Antibody design against an Alistipes single-stranded DNA-binding protein

A phenylalanine sits among the strands of this Alistipes single-stranded DNA-binding protein, in a site that also offers other aromatic rings, charged side chains and a glycine-rich turn. The binder is an antibody Fv.

Target: MKRITITGNLGKDAECREGQGGHKFVSFSVAYAERDTDAKDEQGNPIKEAQWADCEIYVKPENSAEGIVNLLKKGRFIYVEAYDKVEAWLDKENKPRARVIYRVTNFQV

Starting design: VH: QVQLQQSGAELMKPGASVKISCKATGYSIDDYPMEWVKQRPGHGLEWIGEIYTEPDDINYNEKFKGKATFTADTSSNTAYMQLSSLTSEDSAVYYCARGVNFKYEYRDYWGQGTSVTVSS VL: DIKMTQSPSSMYASLGERVTITCKASQDISNYLSWFQQKPGKSPKTLIYRASNREDGVPSRFSGSGSGQDYSLTISSLEYEDMGIYYCLQGHKLPLTFGSGTKLEIK

Predicted complex (target, then binder):
Amino acid sequence: MKRITITGNLGKDAECREGQGGHKFVSFSVAYAERDTDAKDEQGNPIKEAQWADCEIYVKPENSAEGIVNLLKKGRFIYVEAYDKVEAWLDKENKPRARVIYRVTNFQV
Amino acid sequence: QVQLQQSGAELMKPGASVKISCKATGYSIDDYPMEWVKQRPGHGLEWIGEIYTEPDDINYNEKFKGKATFTADTSSNTAYMQLSSLTSEDSAVYYCARGVNFKYEYRDYWGQGTSVTVSS
Amino acid sequence: DIKMTQSPSSMYASLGERVTITCKASQDISNYLSWFQQKPGKSPKTLIYRASNREDGVPSRFSGSGSGQDYSLTISSLEYEDMGIYYCLQGHKLPLTFGSGTKLEIK
Repeated sequence: MKRITITGNLGKDAECREGQGGHKFVSFSVAYAERDTDAKDEQGNPIKEAQWADCEIYVKPENSAEGIVNLLKKGRFIYVEAYDKVEAWLDKENKPRARVIYRVTNFQV
Repeated sequence: QVQLQQSGAELMKPGASVKISCKATGYSIDDYPMEWVKQRPGHGLEWIGEIYTEPDDINYNEKFKGKATFTADTSSNTAYMQLSSLTSEDSAVYYCARGVNFKYEYRDYWGQGTSVTVSS
Repeated sequence: DIKMTQSPSSMYASLGERVTITCKASQDISNYLSWFQQKPGKSPKTLIYRASNREDGVPSRFSGSGSGQDYSLTISSLEYEDMGIYYCLQGHKLPLTFGSGTKLEIK
């Protein structure tokens, strides 16, 4: 059994994109962990960097995304249940690109 | 290279059901919706509906609810449309077409068409 | 449902003529408008997407224009190979709806 749960804070306000037929995705990133970098602060402690999960909530054409977008603002703490998907495409320069996307099946703020 | 290969022509009796296949090569059916279109002489083109295998979403034109049923098998990269309770009104050419992924630029690919003839 | 009114239903034109086909939507479709060409015995082929963007491999004599409810397909100089039926399709709201088609014939 593969179960993916993610908790953390949004790095910026969620964005809604609407496509053909009124299909929508609400996109946001969750800082779920920190790790040490090689850099040090003035006290000799490692400078930390956030680890991010890129999440998307699908919204059917007949539904509004407005309520979700209004809930998901920068800094909001969120609990996410999701499955992972690799998205792959060619960019404008015809270079291959890929990323892991977490398709949200349930969330709680 | 993207191709959509449809199953062959069907001669059917009234009241029967038929299942049309649309095998995709050159891309994953998880990445784009599959659109289904009906064409009868004198009636132009009609959108039957679409299937998204991921995220899981199926949308039917109200005119075809109860008539058409969409399924897909991601392991064989094949989409299906079943037409039930066939009548002479269902005699047409049926196309599958790869729809737009709304995150990316539109690129169309149409199947070659499947002729369904319902004898009276 | 968004109704697409396509004009004309058929037309004759001479080689080298400028041809214009129009589609009017019953409401604003925000440039979610595609144009298709269908030659006898063949599958439809997309010419224009998002109102004005020419699909790869489509000759430059084809162009799309319009916004809101009113859209046009123009063939700047008609060639023999352009004979066929042309359809518009709105992609703004479900159900997706086609225009009734325009049969283009060469004199």

H: and L: mark heavy- and light-chain residues, numbered sequentially along each chain; target residues have no prefix. All structures and binding changes here are computed, not measured. Each design modifies the best design so far and is compared with it.

Design 1. If we swap H:Tyr52 to Leu and H:Pro55 to Ser, does the binder hold on any differently? Prediction: yes, it holds far less well. H:Tyr52 originally touches and hydrogen-bonds to His23, while H:Pro55 rests against Phe25 and Tyr58. The variant cannot be placed reliably, so its contacts are unknown and neither replacement can be singled out.

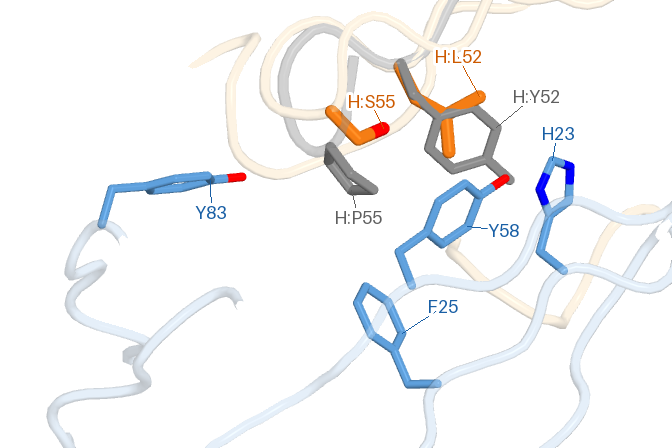
H:Tyr52 to Leu and H:Pro55 to Ser, overlaid on the earlier pose near His23, Phe25 and Tyr58, with old side chains gray, new ones orange and target residues blue. The close-ups each come from a single predicted structure, whose polar contacts are dashed; only those that persist from model to model count as bonds in the text.

Design 2. Should we expect L:Tyr32 to Trp to boost binding? Prediction: yes, a boost is likely, and we keep it. Both rings lie against Gly19 and Gln20 from CDR-L1, although H:Phe102 now loses touch with His23. Glycine leaves the backbone exposed, and the broader indole may cover it better.

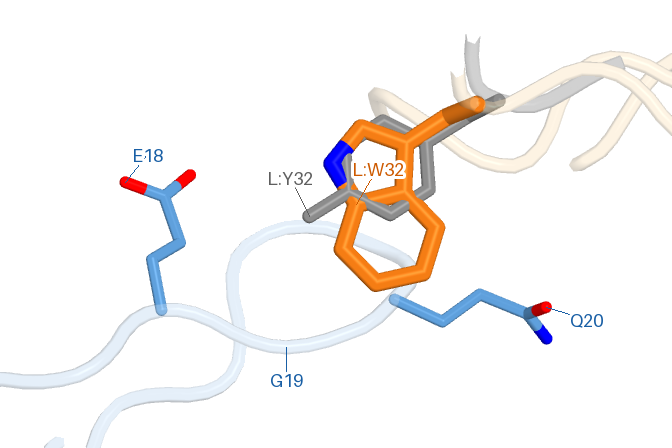
L:Tyr32 to Trp beside Glu18, Gly19 and Gln20.

Design 3. Does H:Asp108 to Arg improve binding, or is it a liability? Prediction: it improves binding and is carried forward. This CDR-H3 aspartate has no lasting target contact, whereas arginine hydrogen-bonds to Gln20, as H:Glu35 now does too. The longer side chain probably helps by reaching the glutamine's amide.

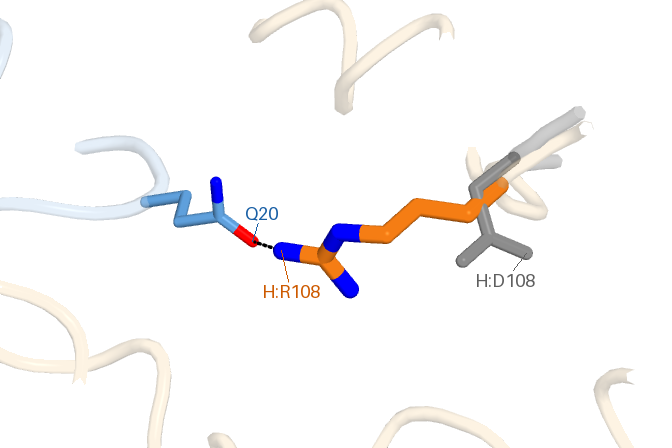
H:Asp108 to Arg beside Gln20.

Design 4. With H:Asp57 to Gly and L:Gly91 to Phe, does the grip change? Prediction: yes, it weakens greatly. Glycine gives up the aspartate's hydrogen bond to Tyr58 and contact with Lys60, and nearby H:Glu54 loses its salt bridge to Lys85. L:Phe91 retains the backbone bond to Gly21 and adds contact with Gln20. A loosened CDR-H2 is plausible, but either replacement could be responsible.

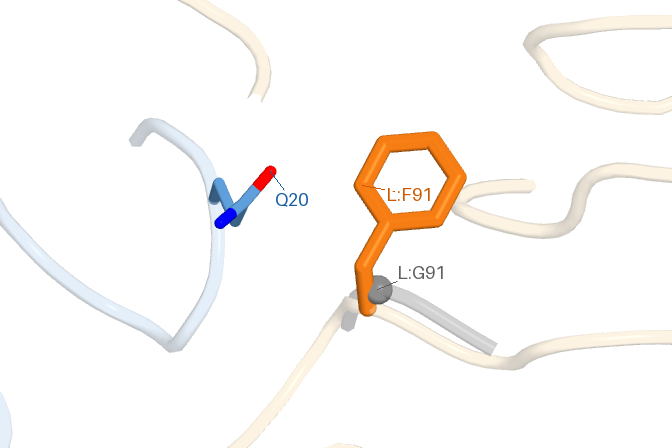
L:Gly91 to Phe beside Gln20.

Design 5. Is H:Phe102 to Arg likely to strengthen binding? Prediction: no, expect a decline. The CDR-H3 ring lies against Gly19 and Phe25. Arginine keeps only Phe25 and brings positive charge close to Arg103, so repulsion may add to the cost of lost packing.

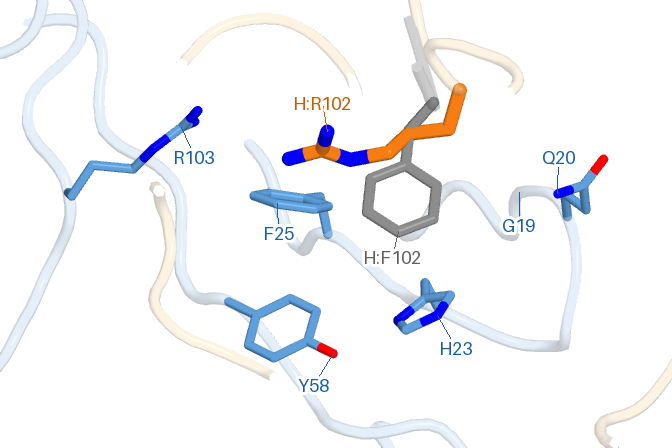
H:Phe102 to Arg near Gly19, Phe25 and Arg103.

Design 6. Do H:Tyr104 to Trp and L:Leu94 to Phe help or hinder? Prediction: together they are a liability. H:Trp104 still meets Trp89 and touches Glu87, but without the tyrosine's hydrogen bond to that acid. L:Phe94 adds His23 to the leucine's contacts with Gly21 and Pro61. The contacts do not show which larger ring is at fault.

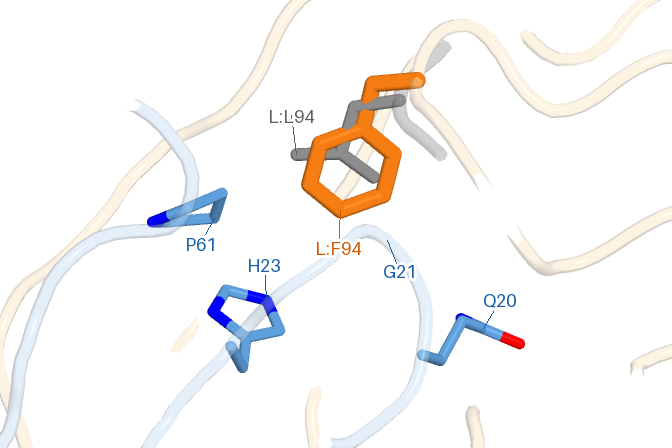
L:Leu94 to Phe near Gly21, His23 and Pro61.

Design 7. If we change H:Tyr104 to Arg, does the hold differ? Prediction: not really; it is about the same. Arginine only grazes Glu87 and Ala88, giving up the Glu87 hydrogen bond and the contact with Trp89. Those interactions may be dispensable, or offset by the bond H:Tyr52 regains with His23.

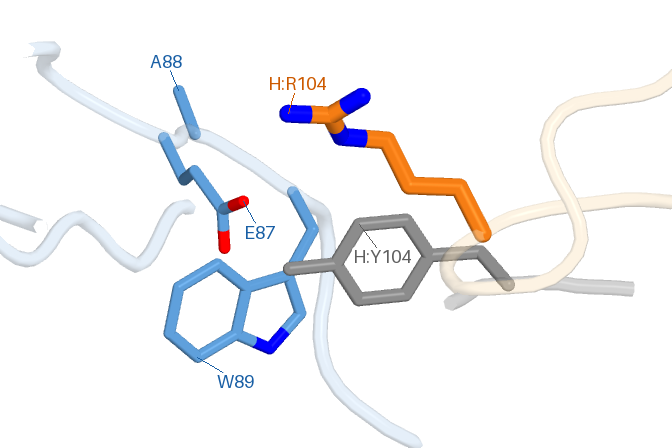
H:Tyr104 to Arg near Glu87, Ala88 and Trp89.

Design 8. Should we expect a boost from L:Leu94 to Asn? Prediction: no, expect weaker binding. The CDR-L3 leucine spans Gly21 and Pro61, while asparagine reaches only Gly21. A polar amide is probably a poorer partner for proline's hydrocarbon ring.

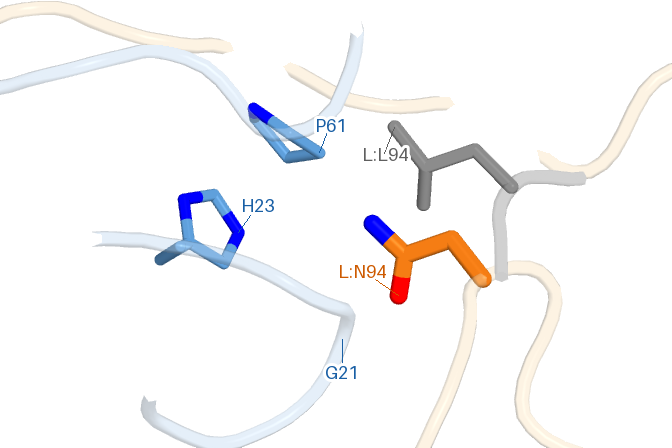
L:Leu94 to Asn near Gly21 and Pro61.

Design 9. Is H:Tyr52 to Glu an asset or a liability? Prediction: it is a liability. The CDR-H2 tyrosine leans on His23, but glutamate merely brushes His23 and Tyr58. This suggests that the histidine is better served by a broad ring than by a flexible acid.

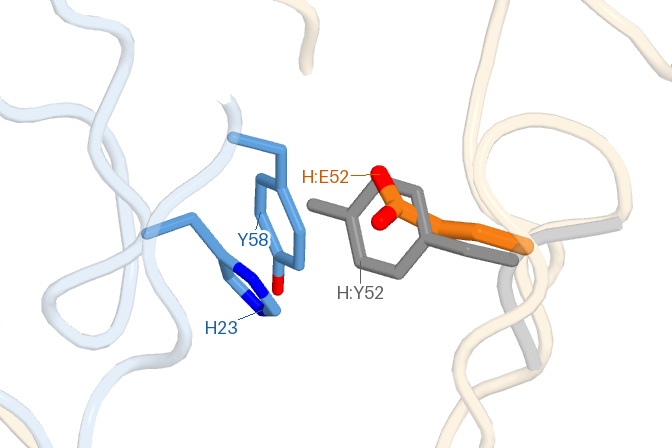
H:Tyr52 to Glu near His23 and Tyr58.

Design 10. Does swapping H:Phe102 to Glu alter the hold? Prediction: not really; it stays much as before. Glutamate leaves Phe25, keeps Gly19 and forms a salt bridge with Arg17. Elsewhere, H:Tyr52 gains a bond to His23 and H:Tyr104 loses one to Glu87. The salt bridge may repay the lost ring contact, which fits an acid faring better here than arginine.

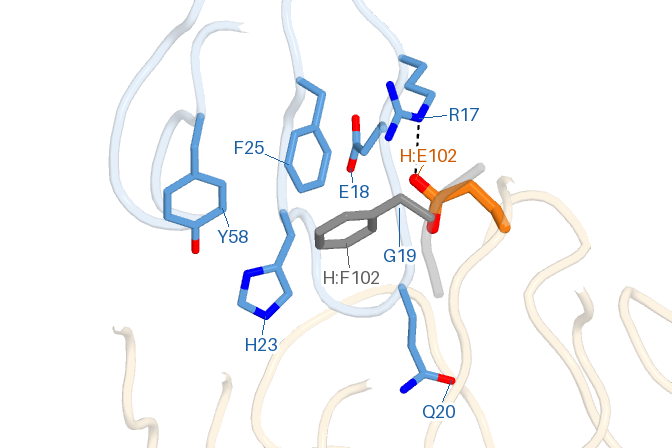
H:Phe102 to Glu near Arg17, Gly19 and Phe25.

Design 11. Should H:Pro55 to Phe with H:Lys103 to Pro boost binding? Prediction: yes, a boost is likely, and both are kept. H:Phe55 retains Phe25 and Tyr58 and extends to Arg103. H:Pro103 hardly meets the target, giving up the lysine's salt bridges to Glu56 and Glu87 but also its closeness to the positive Arg99 and Arg103. H:Asn101 now hydrogen-bonds to Glu87, while H:Tyr104 ceases to. Wider packing and reduced repulsion could each contribute.

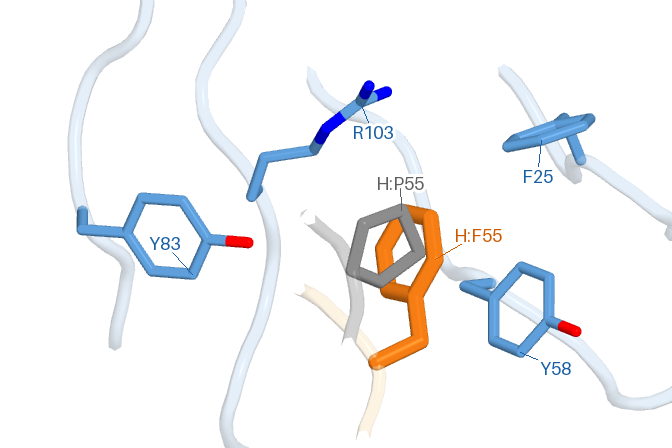
H:Pro55 to Phe near Phe25, Tyr58 and Arg103.

Design 12. Does H:Asp31 to Glu improve binding, or harm it? Prediction: neither; it is neutral. The CDR-H1 aspartate forms a salt bridge with Lys85, which the longer glutamate only skims. That bridge may matter little, perhaps because H:Glu54 also pairs with the lysine.

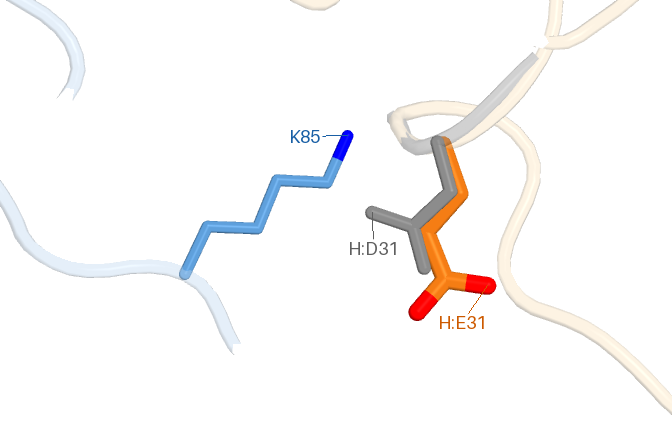
H:Asp31 to Glu beside Lys85.

Design 13. If we swap H:Phe55 to Thr and H:Asp57 to Tyr, does the grip differ? Prediction: yes, it is much weaker. Threonine abandons Phe25 and Arg103 and scarcely reaches Tyr58. H:Tyr57 trades the Tyr58 hydrogen bond for one to Glu62 and touches His23, Lys60 and Pro61, while L:Leu94 loses Pro61. The new contacts apparently cannot cover the losses, though the replacements' separate effects are unknown.

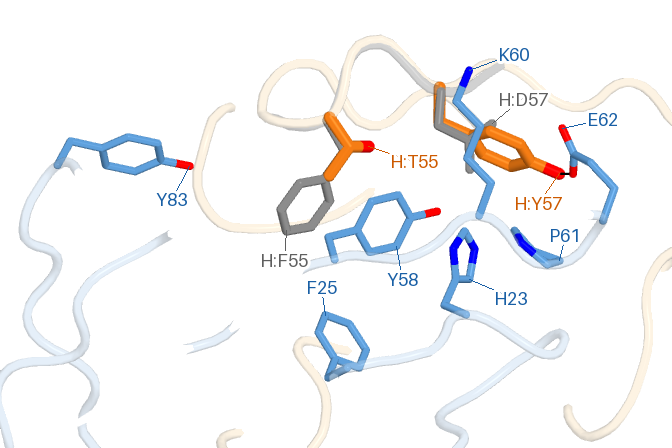
H:Phe55 to Thr and H:Asp57 to Tyr near Phe25, Tyr58, Lys60 and Glu62.

Design 14. Can we expect H:Phe102 to Leu to strengthen binding? Prediction: no, a decline is likely. The ring by now covers Arg17, Glu18, Gly19 and Phe25, whereas leucine offers just a backbone hydrogen bond to Arg17. Bonds from H:Asn101 to Glu87 and L:His92 to Gly21 also disappear. Leucine seems to supply neither the ring's coverage nor glutamate's compensating charge.

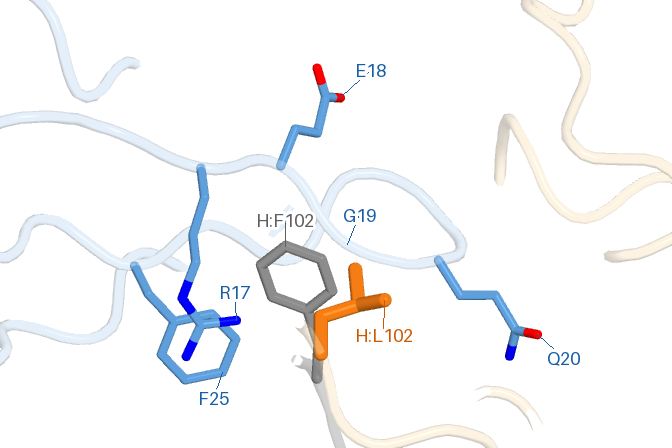
H:Phe102 to Leu near Arg17, Glu18, Gly19 and Phe25.

Design 15. Does H:Phe55 to Ile help, or is it a liability? Prediction: it is a liability. Isoleucine keeps Tyr58 but misses Phe25 and Arg103, and contacts from H:Asp57 to Lys60 and L:Leu94 to Pro61 lapse. Hydrophobicity alone appears insufficient; the flat ring's reach probably matters.

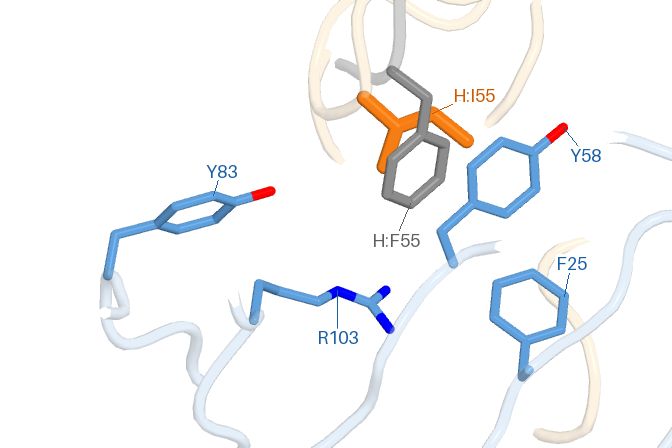
H:Phe55 to Ile near Phe25, Tyr58 and Arg103.

Design 16. With H:Asp56 to Tyr, does the binder hold on differently? Prediction: not really; it is about the same. Either side chain makes only glancing contact with Lys60, so this CDR-H2 position probably lies too far out to matter much.

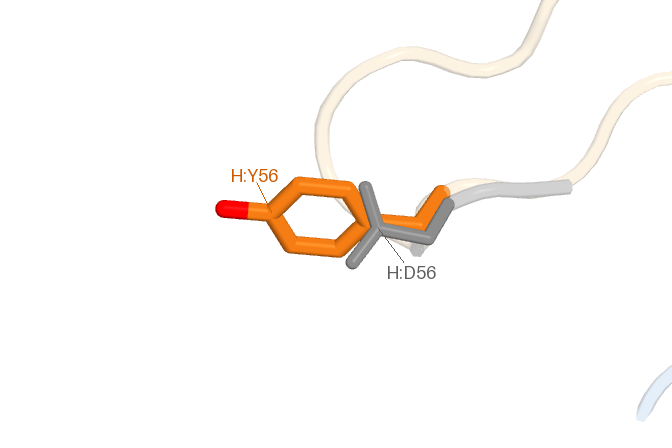
H:Asp56 to Tyr, with no target residue close enough to draw.

The best overall is design 11, which carries L:Tyr32 to Trp, H:Asp108 to Arg, H:Pro55 to Phe and H:Lys103 to Pro. Its modelled interface is confident, and its predicted binding is far better than the starting design's.

Final design: VH: QVQLQQSGAELMKPGASVKISCKATGYSIDDYPMEWVKQRPGHGLEWIGEIYTEFDDINYNEKFKGKATFTADTSSNTAYMQLSSLTSEDSAVYYCARGVNFPYEYRRYWGQGTSVTVSS VL: DIKMTQSPSSMYASLGERVTITCKASQDISNWLSWFQQKPGKSPKTLIYRASNREDGVPSRFSGSGSGQDYSLTISSLEYEDMGIYYCLQGHKLPLTFGSGTKLEIK

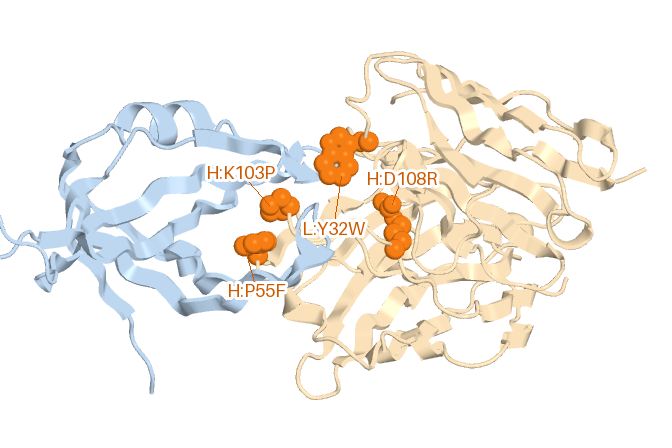
The final complex, with target pale blue, binder pale orange and side chains that differ from the start as orange spheres.

What does this target want? The predictions favor broad rings: H:Phe55 across Phe25, Tyr58 and Arg103, H:Phe102 between Gly19 and Phe25, H:Tyr52 against His23, and L:Trp32 over Gly19 and Gln20. They also favor a long hydrogen-bond donor at H:108 for Gln20 and nonpolar leucine at L:94 for Pro61. H:Asp57 and H:Pro103 are reasonable to retain, though neither is tested alone.

The predictions argue against isoleucine at H:55, glutamate at H:52, asparagine at L:94, and arginine or leucine at H:102, where glutamate is tolerated. H:31, H:56 and H:104 each accept a replacement with little predicted change, so the positions facing the aromatic patch and the Gln20 turn deserve attention first.